How does a small helical protein grip a surface where greasy side chains lie among positively charged arginines? That is the problem posed by this site on a deazaflavin-dependent oxidoreductase (nitroreductase family) from Actinomycetota. All structures and binding effects here are computed, not measured in a laboratory.

Target sequence: MDLGAKILTTRWMVRLPIPIFRAGFGFVFGGRLLLLEHRGRKSGESRFVVIEAADREAPDRVVVASGFGPHAQWYRNLAAEPRCGVSIGWRRRVPARAELLGRDESRALIVRYAERRPAAWAVLRRSIQDATGEADPEIPMVRLHLRR

Starting minibinder, 93 residues: SKYEDFRERLNDFFDEAIADYEENGKSTDRLEKYRERALEILQERAEAAENGDLEGGELTEEQFEALLQAIYAFRNGPEEAAEKFLAALAAFQ

The predicted pose of the binder on its target:
């Protein structure tokens, strides 16, 4: 496989999950990935991101990490408008409310994530270090409360 | 129709995957659940299209192909598949 095909295949895989979730077929990702529907704080437009469910504390509570810190656009949008939509597993476009967690709780949750999923943590940690250059980057956590 | 074609292709895909799993002594339970749900969703979209009520737009050929590729990638279970997708996402950082 030549380099060009490999690059195109990788780019395709990054963009693949959003259309699948939006078409209603997000169940194929199980409970490991979710589609977050959030509102642009300035434009008011719906925006979408696929992120890992870092923890499922309860059927109606999912924890996600802002790997790029407090400056990630979806994180800032949730700070301004915490009402959002979540598609995860068999559930589609469930109304939810974001709870932005403080530093101490976020650190505790990331430690638990690293213990439960060390391979996934190694990948995430490297990505954050490559993007930020920080040895101990801030990783805010968000708890999503899914409405029944 | 377009959705009848999609349904046939979806069933052909699952028939082949299930036969392969059976030949290799693997449980087909997850594949059967995936098929059942996928067909239900496809039928819902077909009915919405027939009634002109397509929130989020009509299912495109590109989206259907992406669905088949996703099912293929995740056929061994969501844990293995999610790790592969997360690794791919990290490679674009």
């Amino acid at each position: 496989m030549d380099l060009g095909a490999k690059i195109l295949t990788t780019r395709w895989m990054v963009r693949l999950p959003i259309p699948i979730f939006r078409a209603g077929f997000g169940f194929v990702f199980g409970g490991r990935l979710l589609l977050l529907e959030h509102r642009g704080r300035k434009s008011g437009e719906s925006r979408f991101v696929v992120i890992e469910a870092a923890d499922r504390e309860a059927p109606d509570r999912v924890v996600v990490a802002s790997g790029f810190g407090p400056h990630a656009q979806w994180y800032r949008n949730l700070a301004a408008e915490p009402r959002c939509g979540v598609s995860i597993g068999w559930r589609r476009r469930v109304p939810a409310r974001a709870e932005l967690l403080g530093r101490d709780e976020s650190r505790a949750l990331i430690v638990r994530y690293a213990e439960r999923r060390p391979a996934a943590w190694a990948v995430l940690r490297r990505s954050i270090q490559d993007a930020t250059g920080e040895a101990d980057p801030e990783i805010p956590m968000v708890r999503l409360h899914l409405r029944r | 129709s377009k959705y009848e074609d999609f349904r046939e292709r979806l069933n052909d895909f699952f028939d082949e995957a299930i036969a392969d799993y059976e030949e290799n002594g693997k449980s087909t339970d997850r594949l059967e659940k995936y098929r059942e749900r996928a067909l239900e969703i496809l039928q819902e979209r077909a009915e919405a299209a027939e009634n002109g009520d397509l929130e989020g737009g009509e299912l495109t050929e590109e989206q259907f192909e992406a669905l088949l590729q996703a099912i293929y990638a995740f056929r061994n279970g969501p844990e293995e598949a999610a790790e592969k997708f997360l690794a791919a996402l990290a490679a674009f950082q």

Each mutant is built on and compared with the reference, the best design so far. Substitutions are always in the binder, and target residues are labelled as such.

Q: A38, in helix 2, rests on target F25. Would the binder bind better or worse after A to W at position 38?

A: Worse, the prediction says. No reliable bound structure emerges, so crowding by the large indole ring is only a guess.

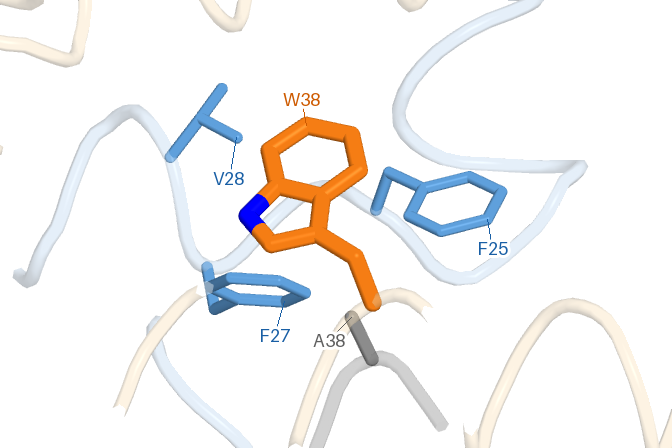
A to W at position 38 beside target F25, F27 and V28, with the old side chain gray, the new one orange and target residues blue. Throughout, dashed lines are the polar contacts of just the one model drawn; the text goes by what most predictions agree on, which may be fewer bonds.

Q: In helix 2, Y34 touches target F27, and R37 touches target F27 and W90. What is the verdict on Y to L at position 34 with R to F at position 37: tighter, looser or the same?

A: Looser, as modelled, with no trustworthy placement of the binder. Packing against the target's aromatic rings may suffer, but neither substitution can be blamed alone.

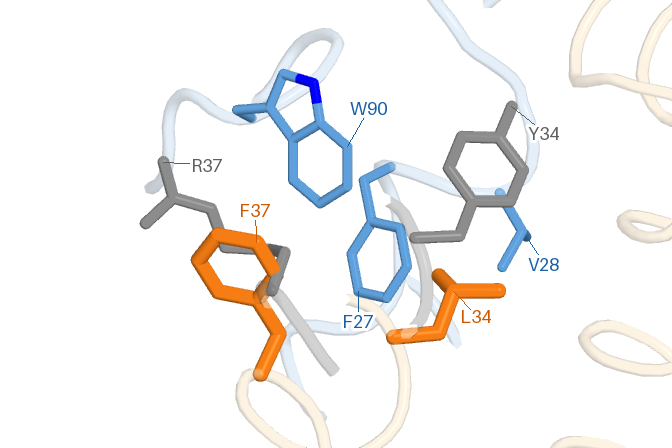
Y to L at position 34 and R to F at position 37, with target F27, V28 and W90.

Q: F92, in helix 4, lies against target R11 and V14. If I order F to D at position 92, should I expect better or worse binding?

A: Better; predicted binding improves, and this becomes the reference. D92 still touches target V14, while binder K33 gains contact with target W90. An acid may suit the nearby target R11, though no salt bridge appears.

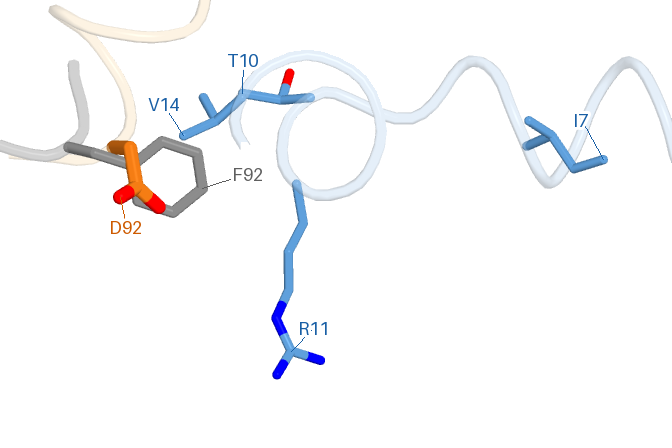
F to D at position 92, with target I7, T10, R11 and V14.

Q: I41 (helix 2) touches target G24, F25 and F27, Q69 (helix 3) has no stable partner, and A88 (helix 4) meets target T10. Consider I to L at position 41, Q to R at position 69 and A to L at position 88. Do they raise, lower or preserve binding?

A: They lower predicted binding. L41 loses target F25, R69 finds no lasting partner, and L88 only grazes target M13. Contacts elsewhere with target W12, M13 and W90 also vanish, suggesting poorer packing across the interface.

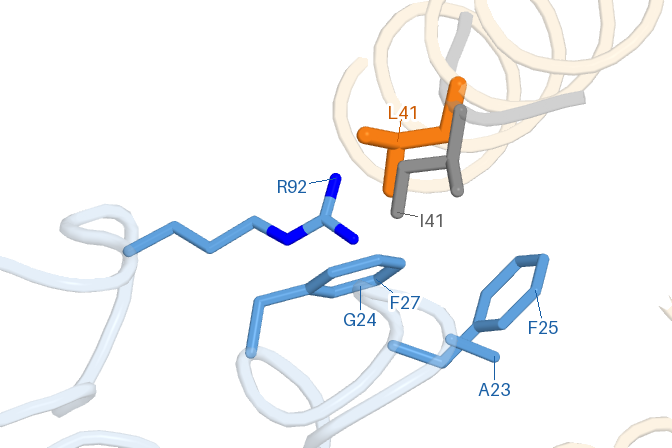
I to L at position 41, with target A23, G24, F25, F27 and R92.

Q: R45 (helix 2) brushes target R22 and A23, F74 (helix 3) sits against target M13, V28 and F29, and A88 meets target T10. Do R to T at position 45, F to W at position 74 and A to M at position 88 cost us anything?

A: Yes, much of the computed binding is lost, and the bound arrangement is uncertain. The two enlarged side chains may overfill the interface, but their effects cannot be separated from losing the arginine.

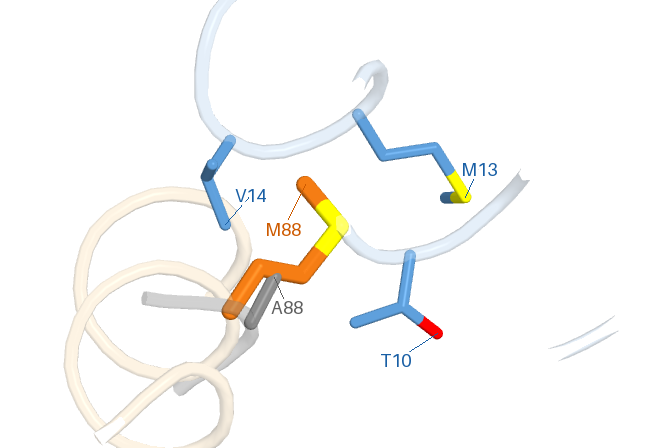
A to M at position 88, with target T10, M13 and V14.

Q: E55, in a loop, forms a salt bridge with target R93. Would binding be better or worse after E to Y at position 55?

A: Better, by prediction, and the substitution is carried forward. Y55 lies against target R22 and R93 and hydrogen bonds to the former. Its ring and hydroxyl plausibly make up for the lost charge pair.

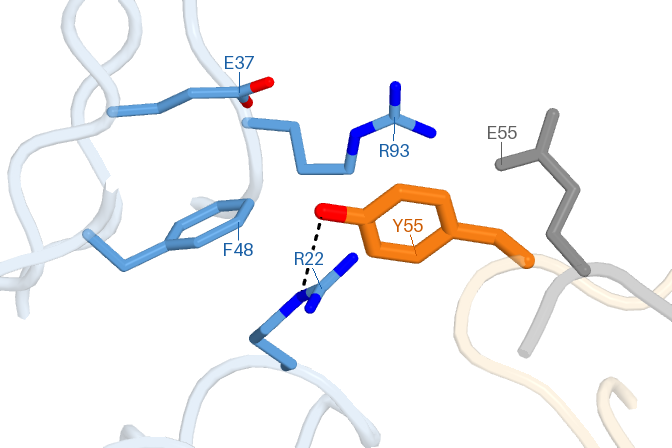
E to Y at position 55, with target R22, E37, F48 and R93.

Q: A38 touches target F25, while Q69 skims target L3, I7 and W12. Is binding tighter, looser or the same with A to E at position 38 and Q to R at position 69?

A: Far looser in the model, and the binder shifts. E38 meets target F27, while binder Y34 loses target F27 and V28. R69 touches target I7 and M13 but approaches the positive target K6. An acid among hydrophobic rings, charge repulsion, or both could be responsible.

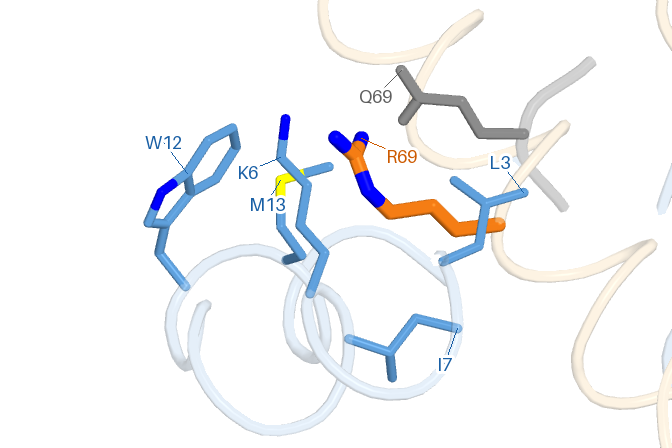
Q to R at position 69, with target L3, K6, I7, W12 and M13.

Q: I am weighing an order for A to I at position 38, where alanine contacts target F25. Does it bind better or worse than the reference?

A: Much worse; predicted binding drops sharply. There is no dependable structure to inspect, but isoleucine's branched bulk may not fit, however hydrophobic it is.

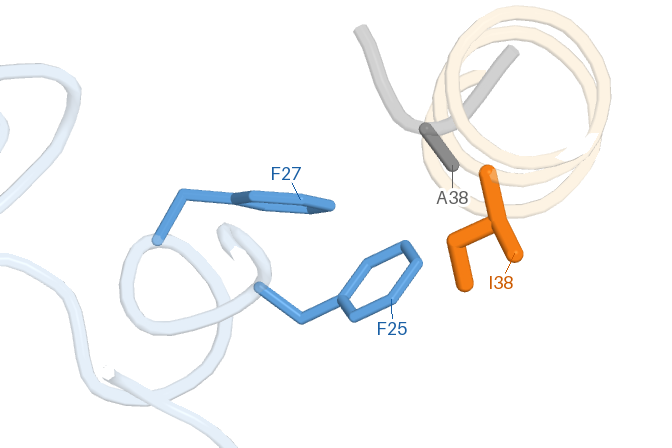
A to I at position 38, with target F25 and F27.

Q: I41 covers target G24, F25 and F27, while R75, in helix 3, makes no lasting contact. Do I to T at position 41 and R to V at position 75 raise, lower or preserve binding?

A: They raise computed binding, and both enter the reference. T41 keeps target G24 and F25 and hydrogen bonds to target R92. V75 and binder L67 both reach target V28. The polar bond or the new packing may help, but neither substitution is tested alone.

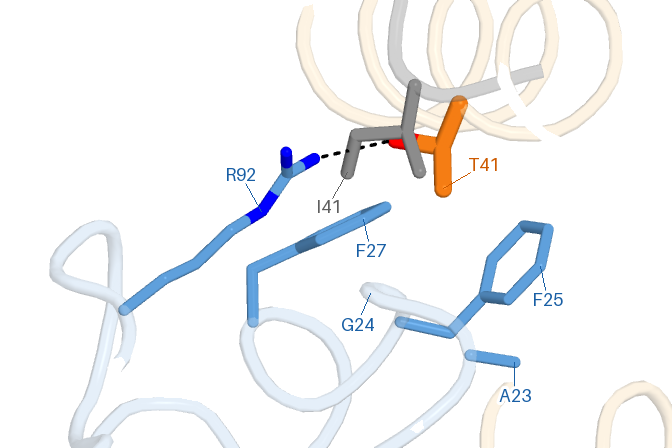
I to T at position 41, with target A23, G24, F25, F27 and R92.

Q: Y55 now leans on target R22 and R93, hydrogen bonding to the latter. Does Y to E at position 55 cost anything?

A: No cost; predicted binding roughly holds, and the reference keeps tyrosine. E55 has no persistent partner, while binder L59 gains target F25. Tyrosine's earlier advantage apparently depends on the surrounding design.

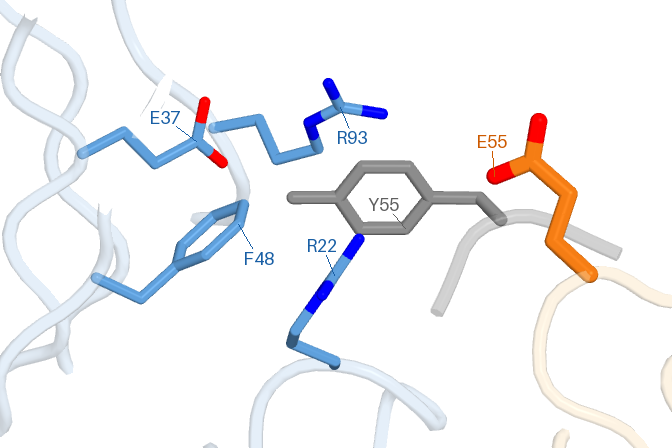
Y to E at position 55, with target R22, E37, F48 and R93.

Q: In this reference, A38 sits against target F27. Would the binder do better or worse with A to F at position 38?

A: Worse, according to the calculation. F38 reaches target F25, F27 and V28, but binder K33 loses target W90, L67 loses target V28, and Y55 loses its hydrogen bond. The ring seems to win contacts at the expense of the wider fit.

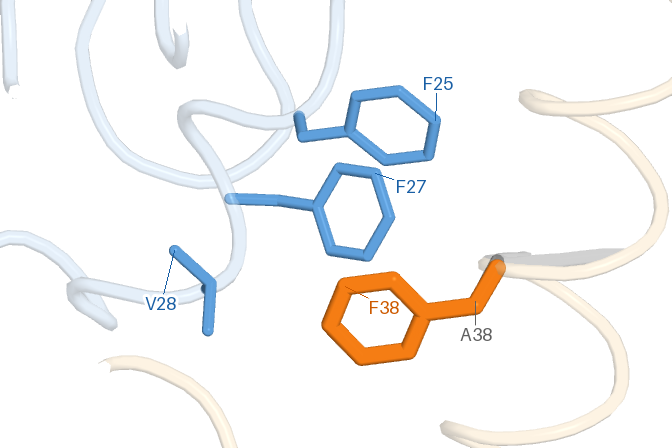
A to F at position 38, with target F25, F27 and V28.

Q: R37 touches target F27 and W90 near the like-charged target R92, and A38 touches target F27. What is the verdict on R to E at position 37 with A to F at position 38?

A: Far looser, as predicted. E37 retains target F27 and W90, and F38 meets target F25 and F27, but the binder moves and its Y34 loses target F27. The drop exceeds that of F38 alone, suggesting that glutamate, which forms no salt bridge here, adds harm in this pairing.

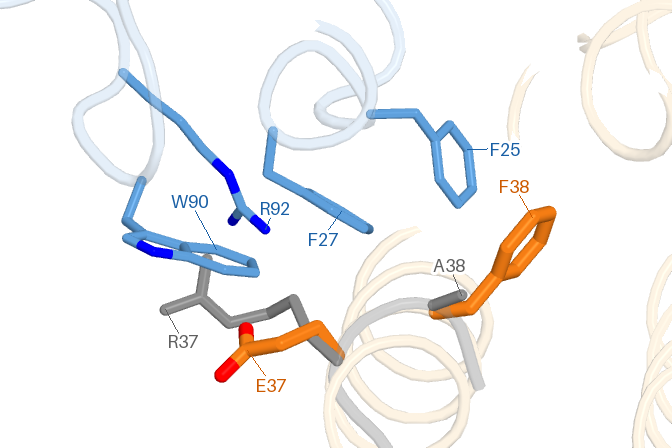
R to E at position 37 and A to F at position 38, with target F25, F27, W90 and R92.

Q: F74 presses against target F29 and R32. If I order F to A at position 74, will it bind better or worse?

A: Worse; modelled binding drops. A74 touches only target V28, probably because a methyl group cannot span the surface that the ring covers.

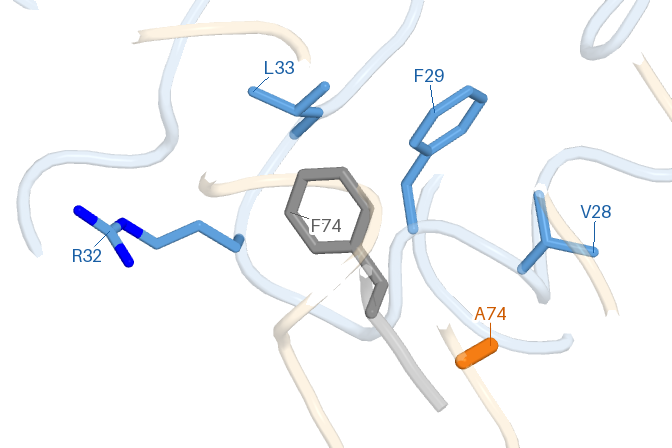
F to A at position 74, with target V28, F29, R32 and L33.

Q: Y55 engages target R22 and R93, F74 target F29 and R32, and V75 target V28. Consider Y to E at position 55, F to Y at position 74 and V to T at position 75. Is binding raised, lowered or preserved?

A: Raised, in the prediction, and all three are kept. E55 forms salt bridges with target R22 and R93, Y74 adds target L33 to the ring's contacts, and T75 has no regular partner. The charge pairs and broader ring contact are plausible contributors, though the credit cannot be divided.

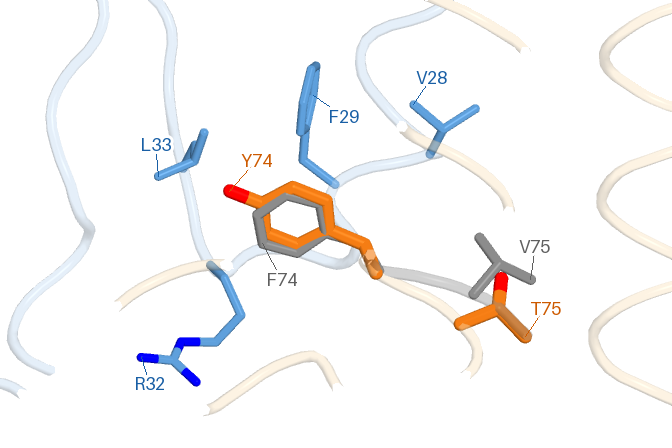
F to Y at position 74 and V to T at position 75, with target V28, F29, R32 and L33.

Q: Q69 rests against target W12. Does Q to R at position 69 cost any binding?

A: No, expected binding is about the same, and the reference stands. R69 also rests on target W12. This tolerance hints that the accompanying substitutions drive the earlier losses involving R69, although the backgrounds differ.

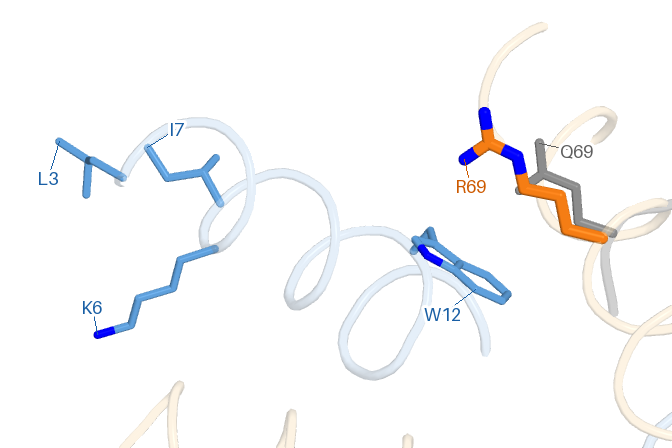
Q to R at position 69, with target L3, K6, I7 and W12.

The best design overall differs from the start by carrying T41, Y74, T75 and D92, and is predicted to bind far better, with a confidently modelled interface.

Final sequence: SKYEDFRERLNDFFDEAIADYEENGKSTDRLEKYRERALETLQERAEAAENGDLEGGELTEEQFEALLQAIYAYTNGPEEAAEKFLAALAADQ

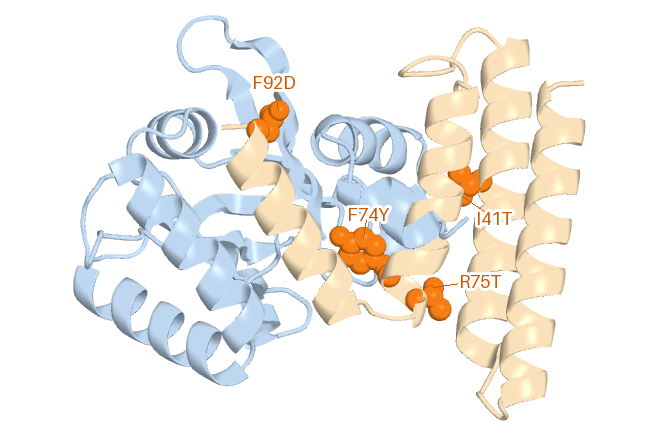
The final complex, with the target pale blue, the binder pale orange and side chains that differ from the start as orange spheres.

The predictions favor a binder that covers the hydrophobic patch of target F25, F27, V28 and F29, using Y34, R37, A38 and L42 from helix 2 and L67, A70, I71 and Y74 from helix 3. Position 38 does best as alanine, and position 74 with a phenylalanine or tyrosine ring. Threonine at position 41 suits the patch's edge, though it is introduced only in combination.

Around that core, the predictions favor acids near arginines: E55 pairs with target R22 and R93, and E79 with target R32 and R117. Position 55 also accepts tyrosine, position 69 takes glutamine or arginine, and position 92 prefers aspartate to phenylalanine. The changes to avoid are enlarging position 38, removing the ring at position 74, and exchanging Y34 and R37 together for purely hydrophobic residues.